Side-chain preferences of a minibinder against a Nocardiaceae inorganic diphosphatase

A loop tyrosine, set between a glutamate and a proline, is the landmark of this site on the inorganic diphosphatase from Nocardiaceae. The binder is a three-helix protein of 64 residues. All structures and outcomes are computed rather than measured, with effects on binding inferred from models of the complex.

Target sequence: MARHYLGQPVGLVFDRPYGSLHPVHGFRYEANYGYVPGTLAPDGDELDAYYLGPEYPMQTAHGVCIAIVHRHGDDDDKLVVTPTGTDLDNAHIAAAIAFQEIPGRYDIIRH

Starting binder sequence: QRNSNMTSKERKEEIREMLKNLTREELEPALKDAKVFAEEYKGEDPENYAWYADMIEVIKEMLQ

Each step edits the parent, meaning the best design so far, and is compared with it. Edited residues always belong to the binder. The starting design has no reliably predicted placement on the target.

Step 1, Glu13Ala in helix 1, leaves predicted binding about the same. The binder cannot be placed reliably with either side chain, so there are no contacts to interpret, and the starting design remains the parent.

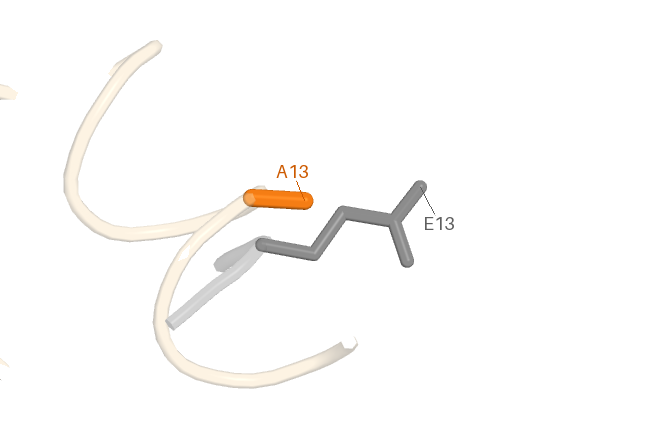
Glu13Ala, with the old side chain gray and the new one orange; target residues, blue in close-ups, are too distant to appear here. Dashes in these pictures mark polar contacts in a single prediction; the description keeps to bonds found in a majority of the models.

Step 2, Asp33Ala in helix 2, gives a far better predicted binder. The complex now takes a defined shape, with Ala33 resting against target Pro57 and Met58. A methyl group probably suits this nonpolar spot, where a carboxylate would have to shed water without a compensating partner. The edit is carried forward.

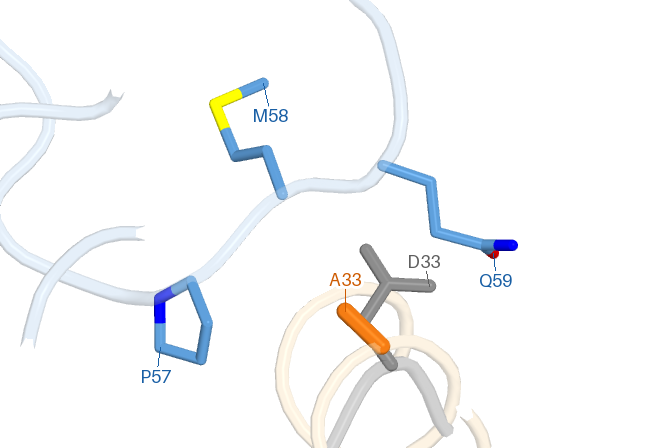
Asp33Ala beside target Pro57, Met58 and Gln59.

With Leu22Trp in step 3, the design is expected to be a far weaker binder. Leu22, in the loop after helix 1, lies against target Tyr56, whereas the tryptophan variant has no dependable placement. The large, rigid indole may not fit the space that leucine fills.

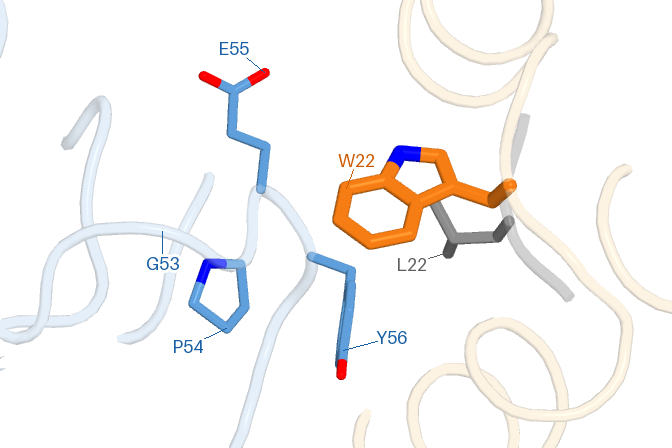
Leu22Trp with target Gly53, Pro54, Glu55 and Tyr56.

Step 4 combines Glu26Gln/Ala33Asp/Asn48Leu/Trp51Tyr and yields a far poorer predicted binder. In the parent, Glu26 meets target Tyr56, Asn48 hydrogen-bonds to the backbone of target Leu21, and Trp51 leans on target Arg28. The variant no longer docks convincingly. The return of aspartate at 33 is a likely cause given step 2, but the four effects cannot be separated.

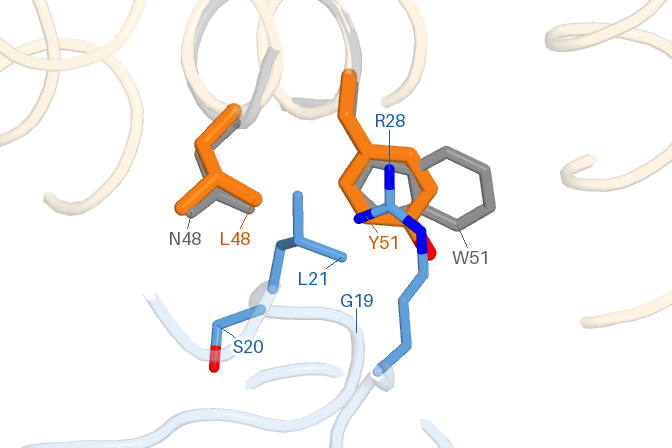
Asn48Leu and Trp51Tyr, laid onto the parent's pose, near target Ser20, Leu21 and Arg28.

In step 5, Asn3Tyr/Tyr52Phe makes a better predicted binder. Tyr52 in helix 3 hydrogen-bonds to the backbone of target Tyr18 and Ser20. Phenylalanine gives up those bonds, keeps contact with target Ser20 and Pro57, and adds Pro17, while binder Phe37 loses target Met58. Loop position 3 has no consistent contact before or after. A plain ring may suit the two prolines, although neither edit is tested alone. Both enter the parent.

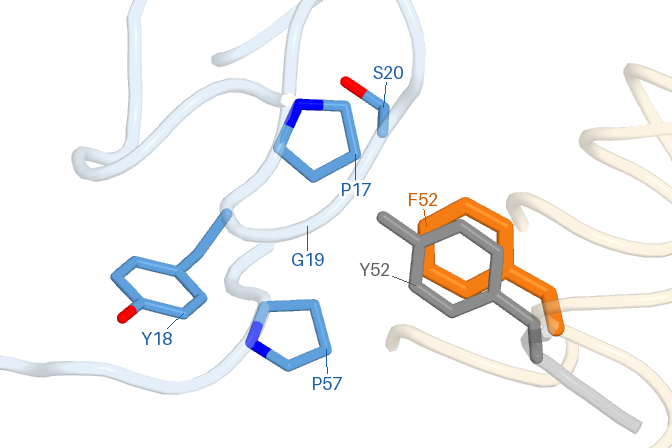
Tyr52Phe among target Pro17, Tyr18, Ser20 and Pro57.

Leu22Phe, in step 6, produces a far poorer predicted binder. Replacing the leucine that meets target Tyr56 again leaves the complex undefined. Two aromatic residues now behave alike here, suggesting that shape matters more than hydrophobicity alone.

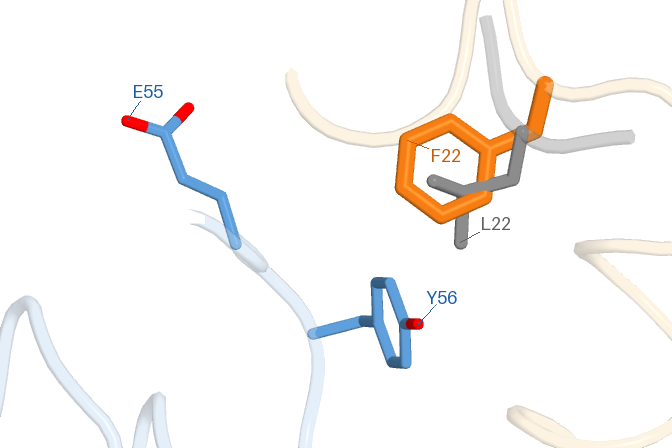
Leu22Phe beside target Glu55 and Tyr56.

Step 7 introduces Met18Ala in helix 1, and the result is expected to be a weaker binder. Methionine lies against the target's Tyr18, while alanine only grazes that residue and target Glu55. The short side chain apparently lacks the reach to maintain the contact.

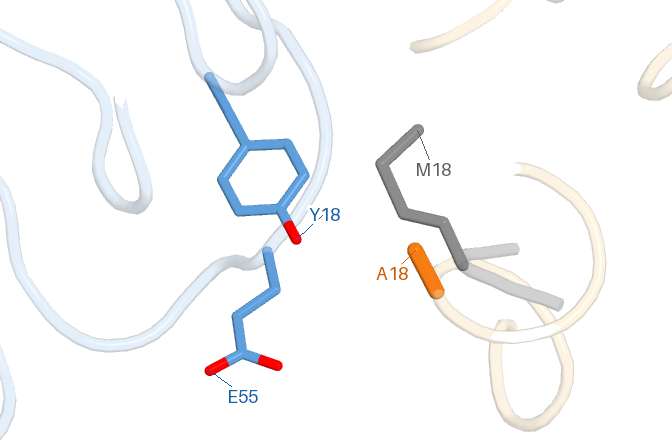
Met18Ala with target Tyr18 and Glu55.

Step 8, Glu47Met/Phe52Asn, gives a far poorer predicted binder. The parent's Glu47 contacts target Leu21 and its Phe52 spans target Pro17, Ser20 and Pro57, but the variant cannot be positioned with confidence. A small polar amide is plausibly a poor substitute for a ring between prolines, though the edit at 47 may contribute.

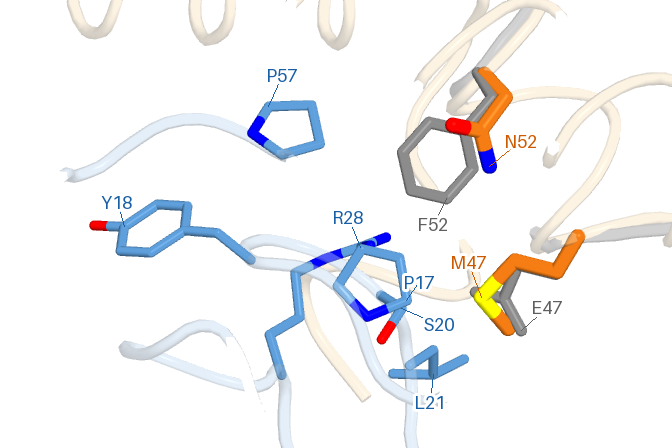
Phe52Asn and Glu47Met, laid onto the parent's pose, near target Pro17, Ser20, Leu21 and Pro57.

After Ala30Leu in step 9, the design is expected to be a much weaker binder. Ala30 in helix 2 sits against target Tyr56, and leucine reaches Pro57 as well. However, binder Glu26 loses Tyr56, and binder Ala33 exchanges target Pro57 and Met58 for Gln59, while Phe37 regains Met58. The added bulk seems to push the helix out of its close fit.

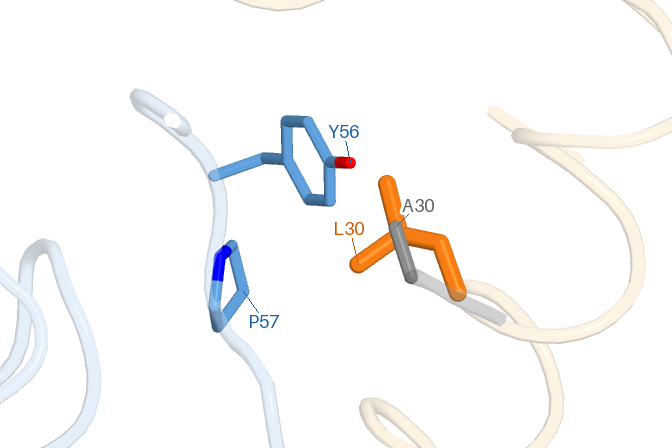
Ala30Leu against target Tyr56 and Pro57.

The variant in step 10, Leu19Ser/Tyr41Leu/Asn48Ser/Phe52Lys, is a far poorer predicted binder. No credible docking remains. In the parent, Leu19 and Tyr41 only brush the target, whereas Asn48 bonds to its backbone and Phe52 lies between its prolines. Shortening the hydrogen-bonding side chain and placing a charge on a nonpolar patch could both be costly, but neither effect is isolated.

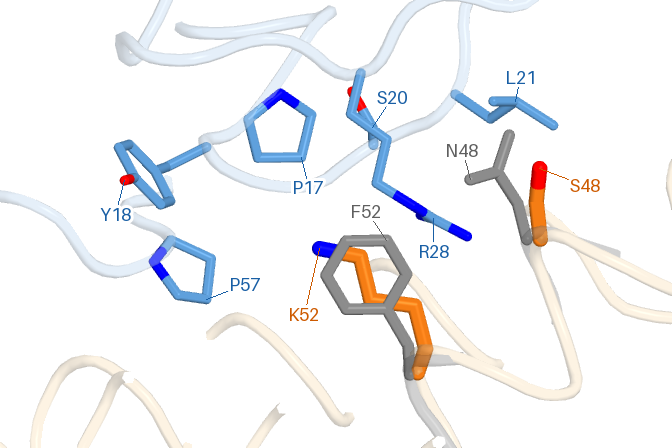
Phe52Lys and Asn48Ser, laid onto the parent's pose, near target Pro17, Ser20, Leu21 and Pro57.

Step 11 makes the edit Phe37Glu in helix 2, and a far weaker binder is expected. Phenylalanine rests on target Pro17 and Gln59; with glutamate, the binder's position becomes uncertain. Trading a broad nonpolar face for a charge probably removes useful packing.

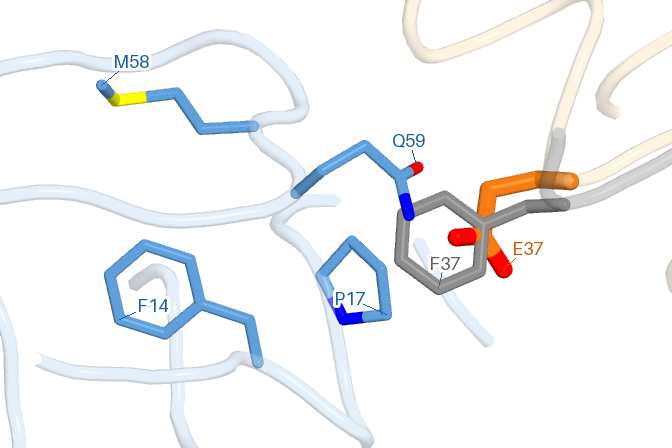
Phe37Glu with target Phe14, Pro17, Met58 and Gln59.

Step 12 makes the edit Phe37Trp, and a stronger binder is expected. Tryptophan retains target Pro17, leaves Gln59, extends to Phe14 and Asp15, and hydrogen-bonds to the backbone of Met58. The indole offers both a wider surface and an NH donor, which likely explains the gain. This variant becomes the parent.

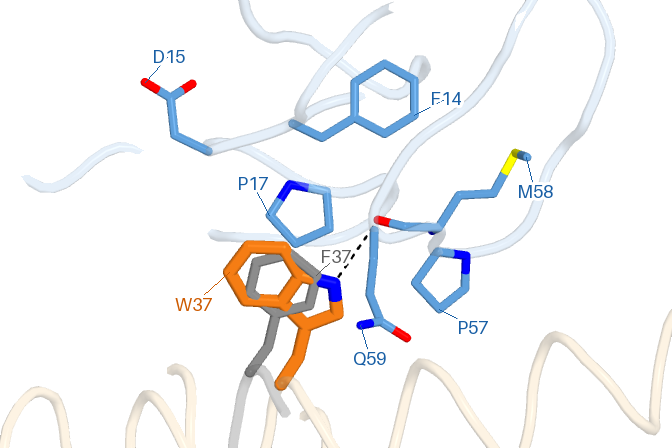
Phe37Trp among target Phe14, Asp15, Pro17 and Met58.

Val36Phe, in step 13, gives a comparable predicted binder. Both side chains contact target Gln59 from helix 2, and the larger ring finds no additional partner. The parent keeps valine.

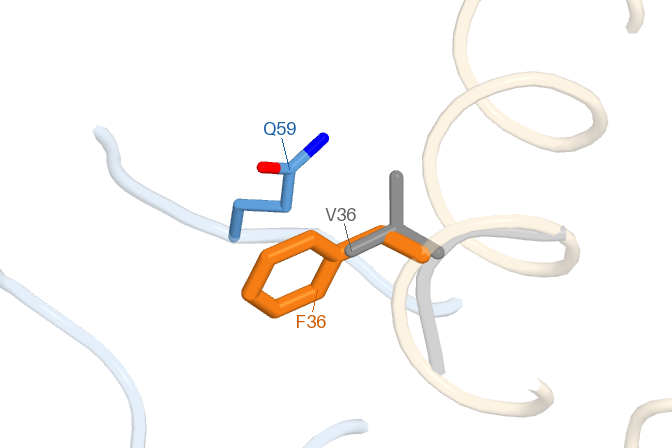
Val36Phe beside target Gln59.

Step 14 pairs Met18Ile/Trp51Asp and produces a far poorer predicted binder. In the parent, Met18 meets target Tyr18, while Trp51 lies against target Arg28 and now also hydrogen-bonds to the backbone of Gly19. The variant has no trustworthy placement. Aspartate could in principle pair with arginine, but it lacks the flat surface and donor of an indole. This step alone cannot divide the loss between the edits.

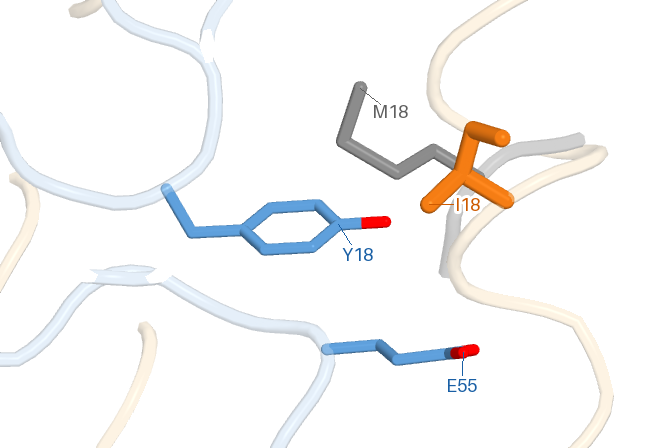
Met18Ile, laid onto the parent's pose, near target Tyr18 and Glu55.

With Met18Asp/Ala33Ser/Trp51Tyr/Met55Thr in step 15, the design is expected to be a far weaker binder. The original residues contact target Tyr18, Gly19, Arg28, Pro57 and Met58, but the variant moves to another surface. There Asp18 meets target Val64, Thr84 and Gly85, Tyr51 meets target His62 and Thr84, and Thr55 and, faintly, Ser33 touch target Pro9. The move probably reflects loss of the original fit, for which new hydrogen bonds from Asp18 and Tyr51 do not compensate.

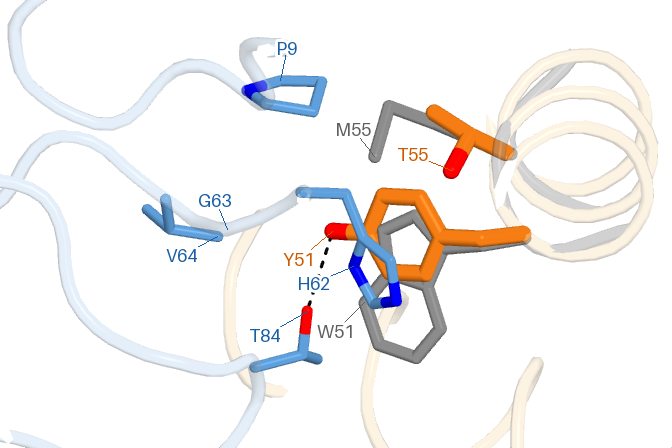
Trp51Tyr and Met55Thr, with the parent laid onto the new pose, near target Pro9, His62 and Thr84.

Step 16, Tyr3Leu/Glu26Leu/Glu47Lys/Phe52Tyr, yields a much poorer predicted binder. In the current parent, Tyr3 reaches target Leu21 and Arg28, Glu26 and Glu47 meet target Tyr56 and Leu21 respectively, and Phe52 bridges the prolines. The variant does not settle on the target. Charge reversal at 47 or the restored hydroxyl at 52 could matter, but the contacts do not identify a cause.

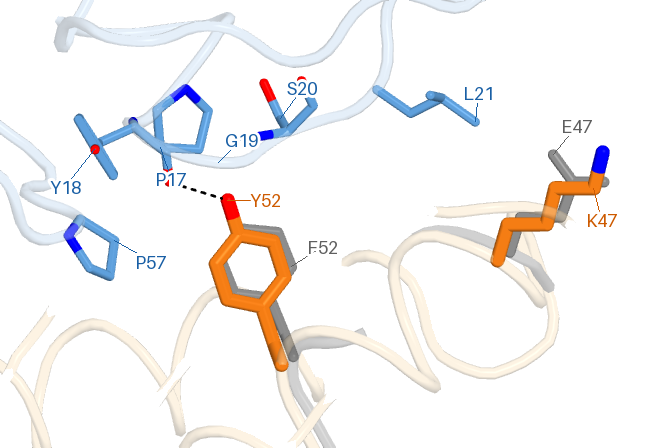
Phe52Tyr and Glu47Lys with target Pro17, Ser20, Leu21 and Pro57.

In step 17, Glu26Leu/Trp37Val/Tyr41Phe/Trp51Phe is expected to make a far weaker binder. Leu26 still meets target Tyr56, and Phe41 rests on target Ser20. Val37, however, keeps only target Pro17, and Phe51 contacts target Gly19 and Arg28 without a hydrogen bond. Elsewhere, Ala33 loses target Pro57, and Phe52 trades target Pro17 for Gly19. Removing both indoles and their backbone bonds is a plausible explanation, though not an isolated one.

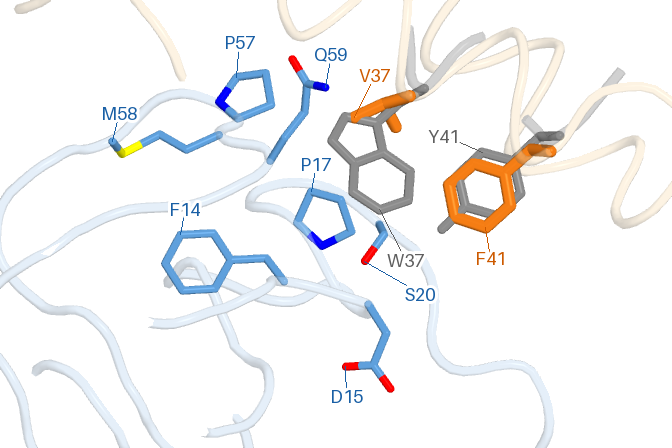
Trp37Val and Tyr41Phe near target Phe14, Pro17, Ser20 and Met58.

Step 18, Met18Ile alone, leaves predicted binding essentially unchanged. Isoleucine maintains the contact with target Tyr18, although binder Phe52 loses target Pro17. This tolerance points to Trp51Asp as the likely main cause of the loss in step 14. The parent keeps methionine.

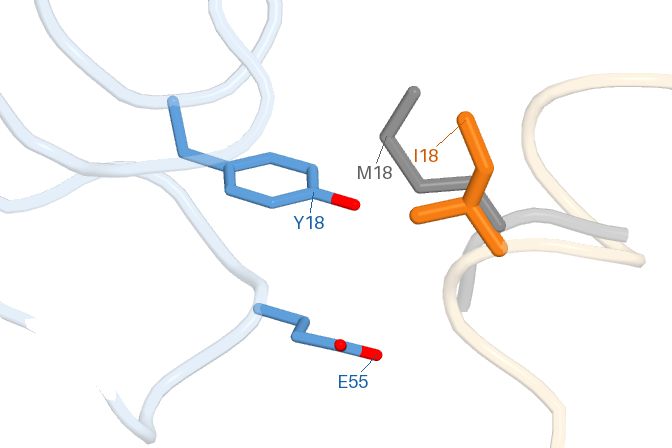
Met18Ile beside target Tyr18 and Glu55.

Step 19 combines Arg2Lys/Met18Glu/Val36Phe/Pro46Lys and gives a better predicted binder. Glu18 replaces methionine's packing with a hydrogen bond to target Tyr18, whose hydroxyl is a natural partner for a carboxylate. Phe36 keeps the contact with target Gln59, positions 2 and 46 have no persistent contact before or after, and Trp51 loses its bond to target Gly19. The new hydrogen bond may help, but no single edit can be credited. All four are retained.

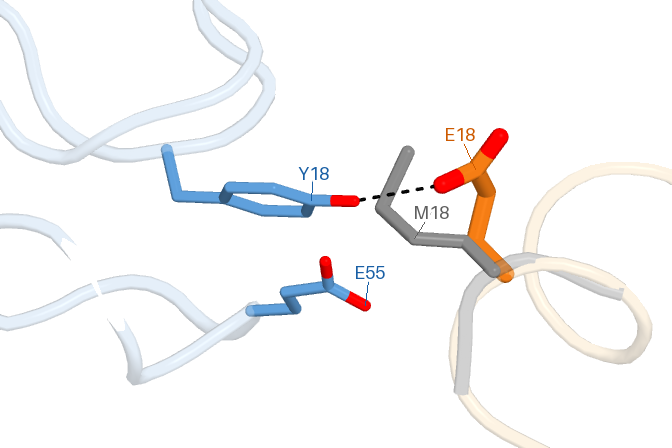
Met18Glu beside target Tyr18 and Glu55.

This last variant is the best design overall, a far better predicted binder than the start, with a confidently modelled interface. It carries Arg2Lys/Asn3Tyr/Met18Glu/Asp33Ala/Val36Phe/Phe37Trp/Pro46Lys/Tyr52Phe.

Final binder sequence: QKYSNMTSKERKEEIREELKNLTREELEPALKAAKFWAEEYKGEDKENYAWFADMIEVIKEMLQ

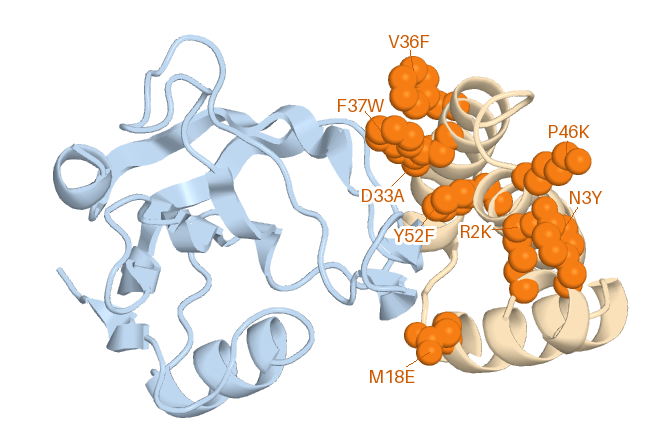
The final complex, with the target pale blue, the binder pale orange and side chains that differ from the start as orange spheres.

The predictions favor a binder that fits closely against the target loop from Tyr56 to Gln59. Binder Leu22, Glu26 and Ala30 gather around target Tyr56, and Ala33 meets target Pro57 and Met58. Alanine is preferred at 30 and 33 and leucine at 22, while 36 accepts valine or phenylalanine. Position 18 appears to need enough reach to engage target Tyr18, through either packing or a hydrogen bond.

Elsewhere the models favor aromatic side chains: tryptophan at 37 for target Phe14, Pro17 and the Met58 backbone and, on evidence from combined edits, phenylalanine at 52 between the target prolines and tryptophan at 51 against target Arg28. Binder Glu47 and Asn48 at target Leu21, and Met55 at target Pro57, complete the interface, though none is tested alone. The predictions argue against aromatic rings at 22, added bulk at 30, alanine at 18, acidic residues at 33 or 37, and probably small polar or charged replacements at 51 and 52.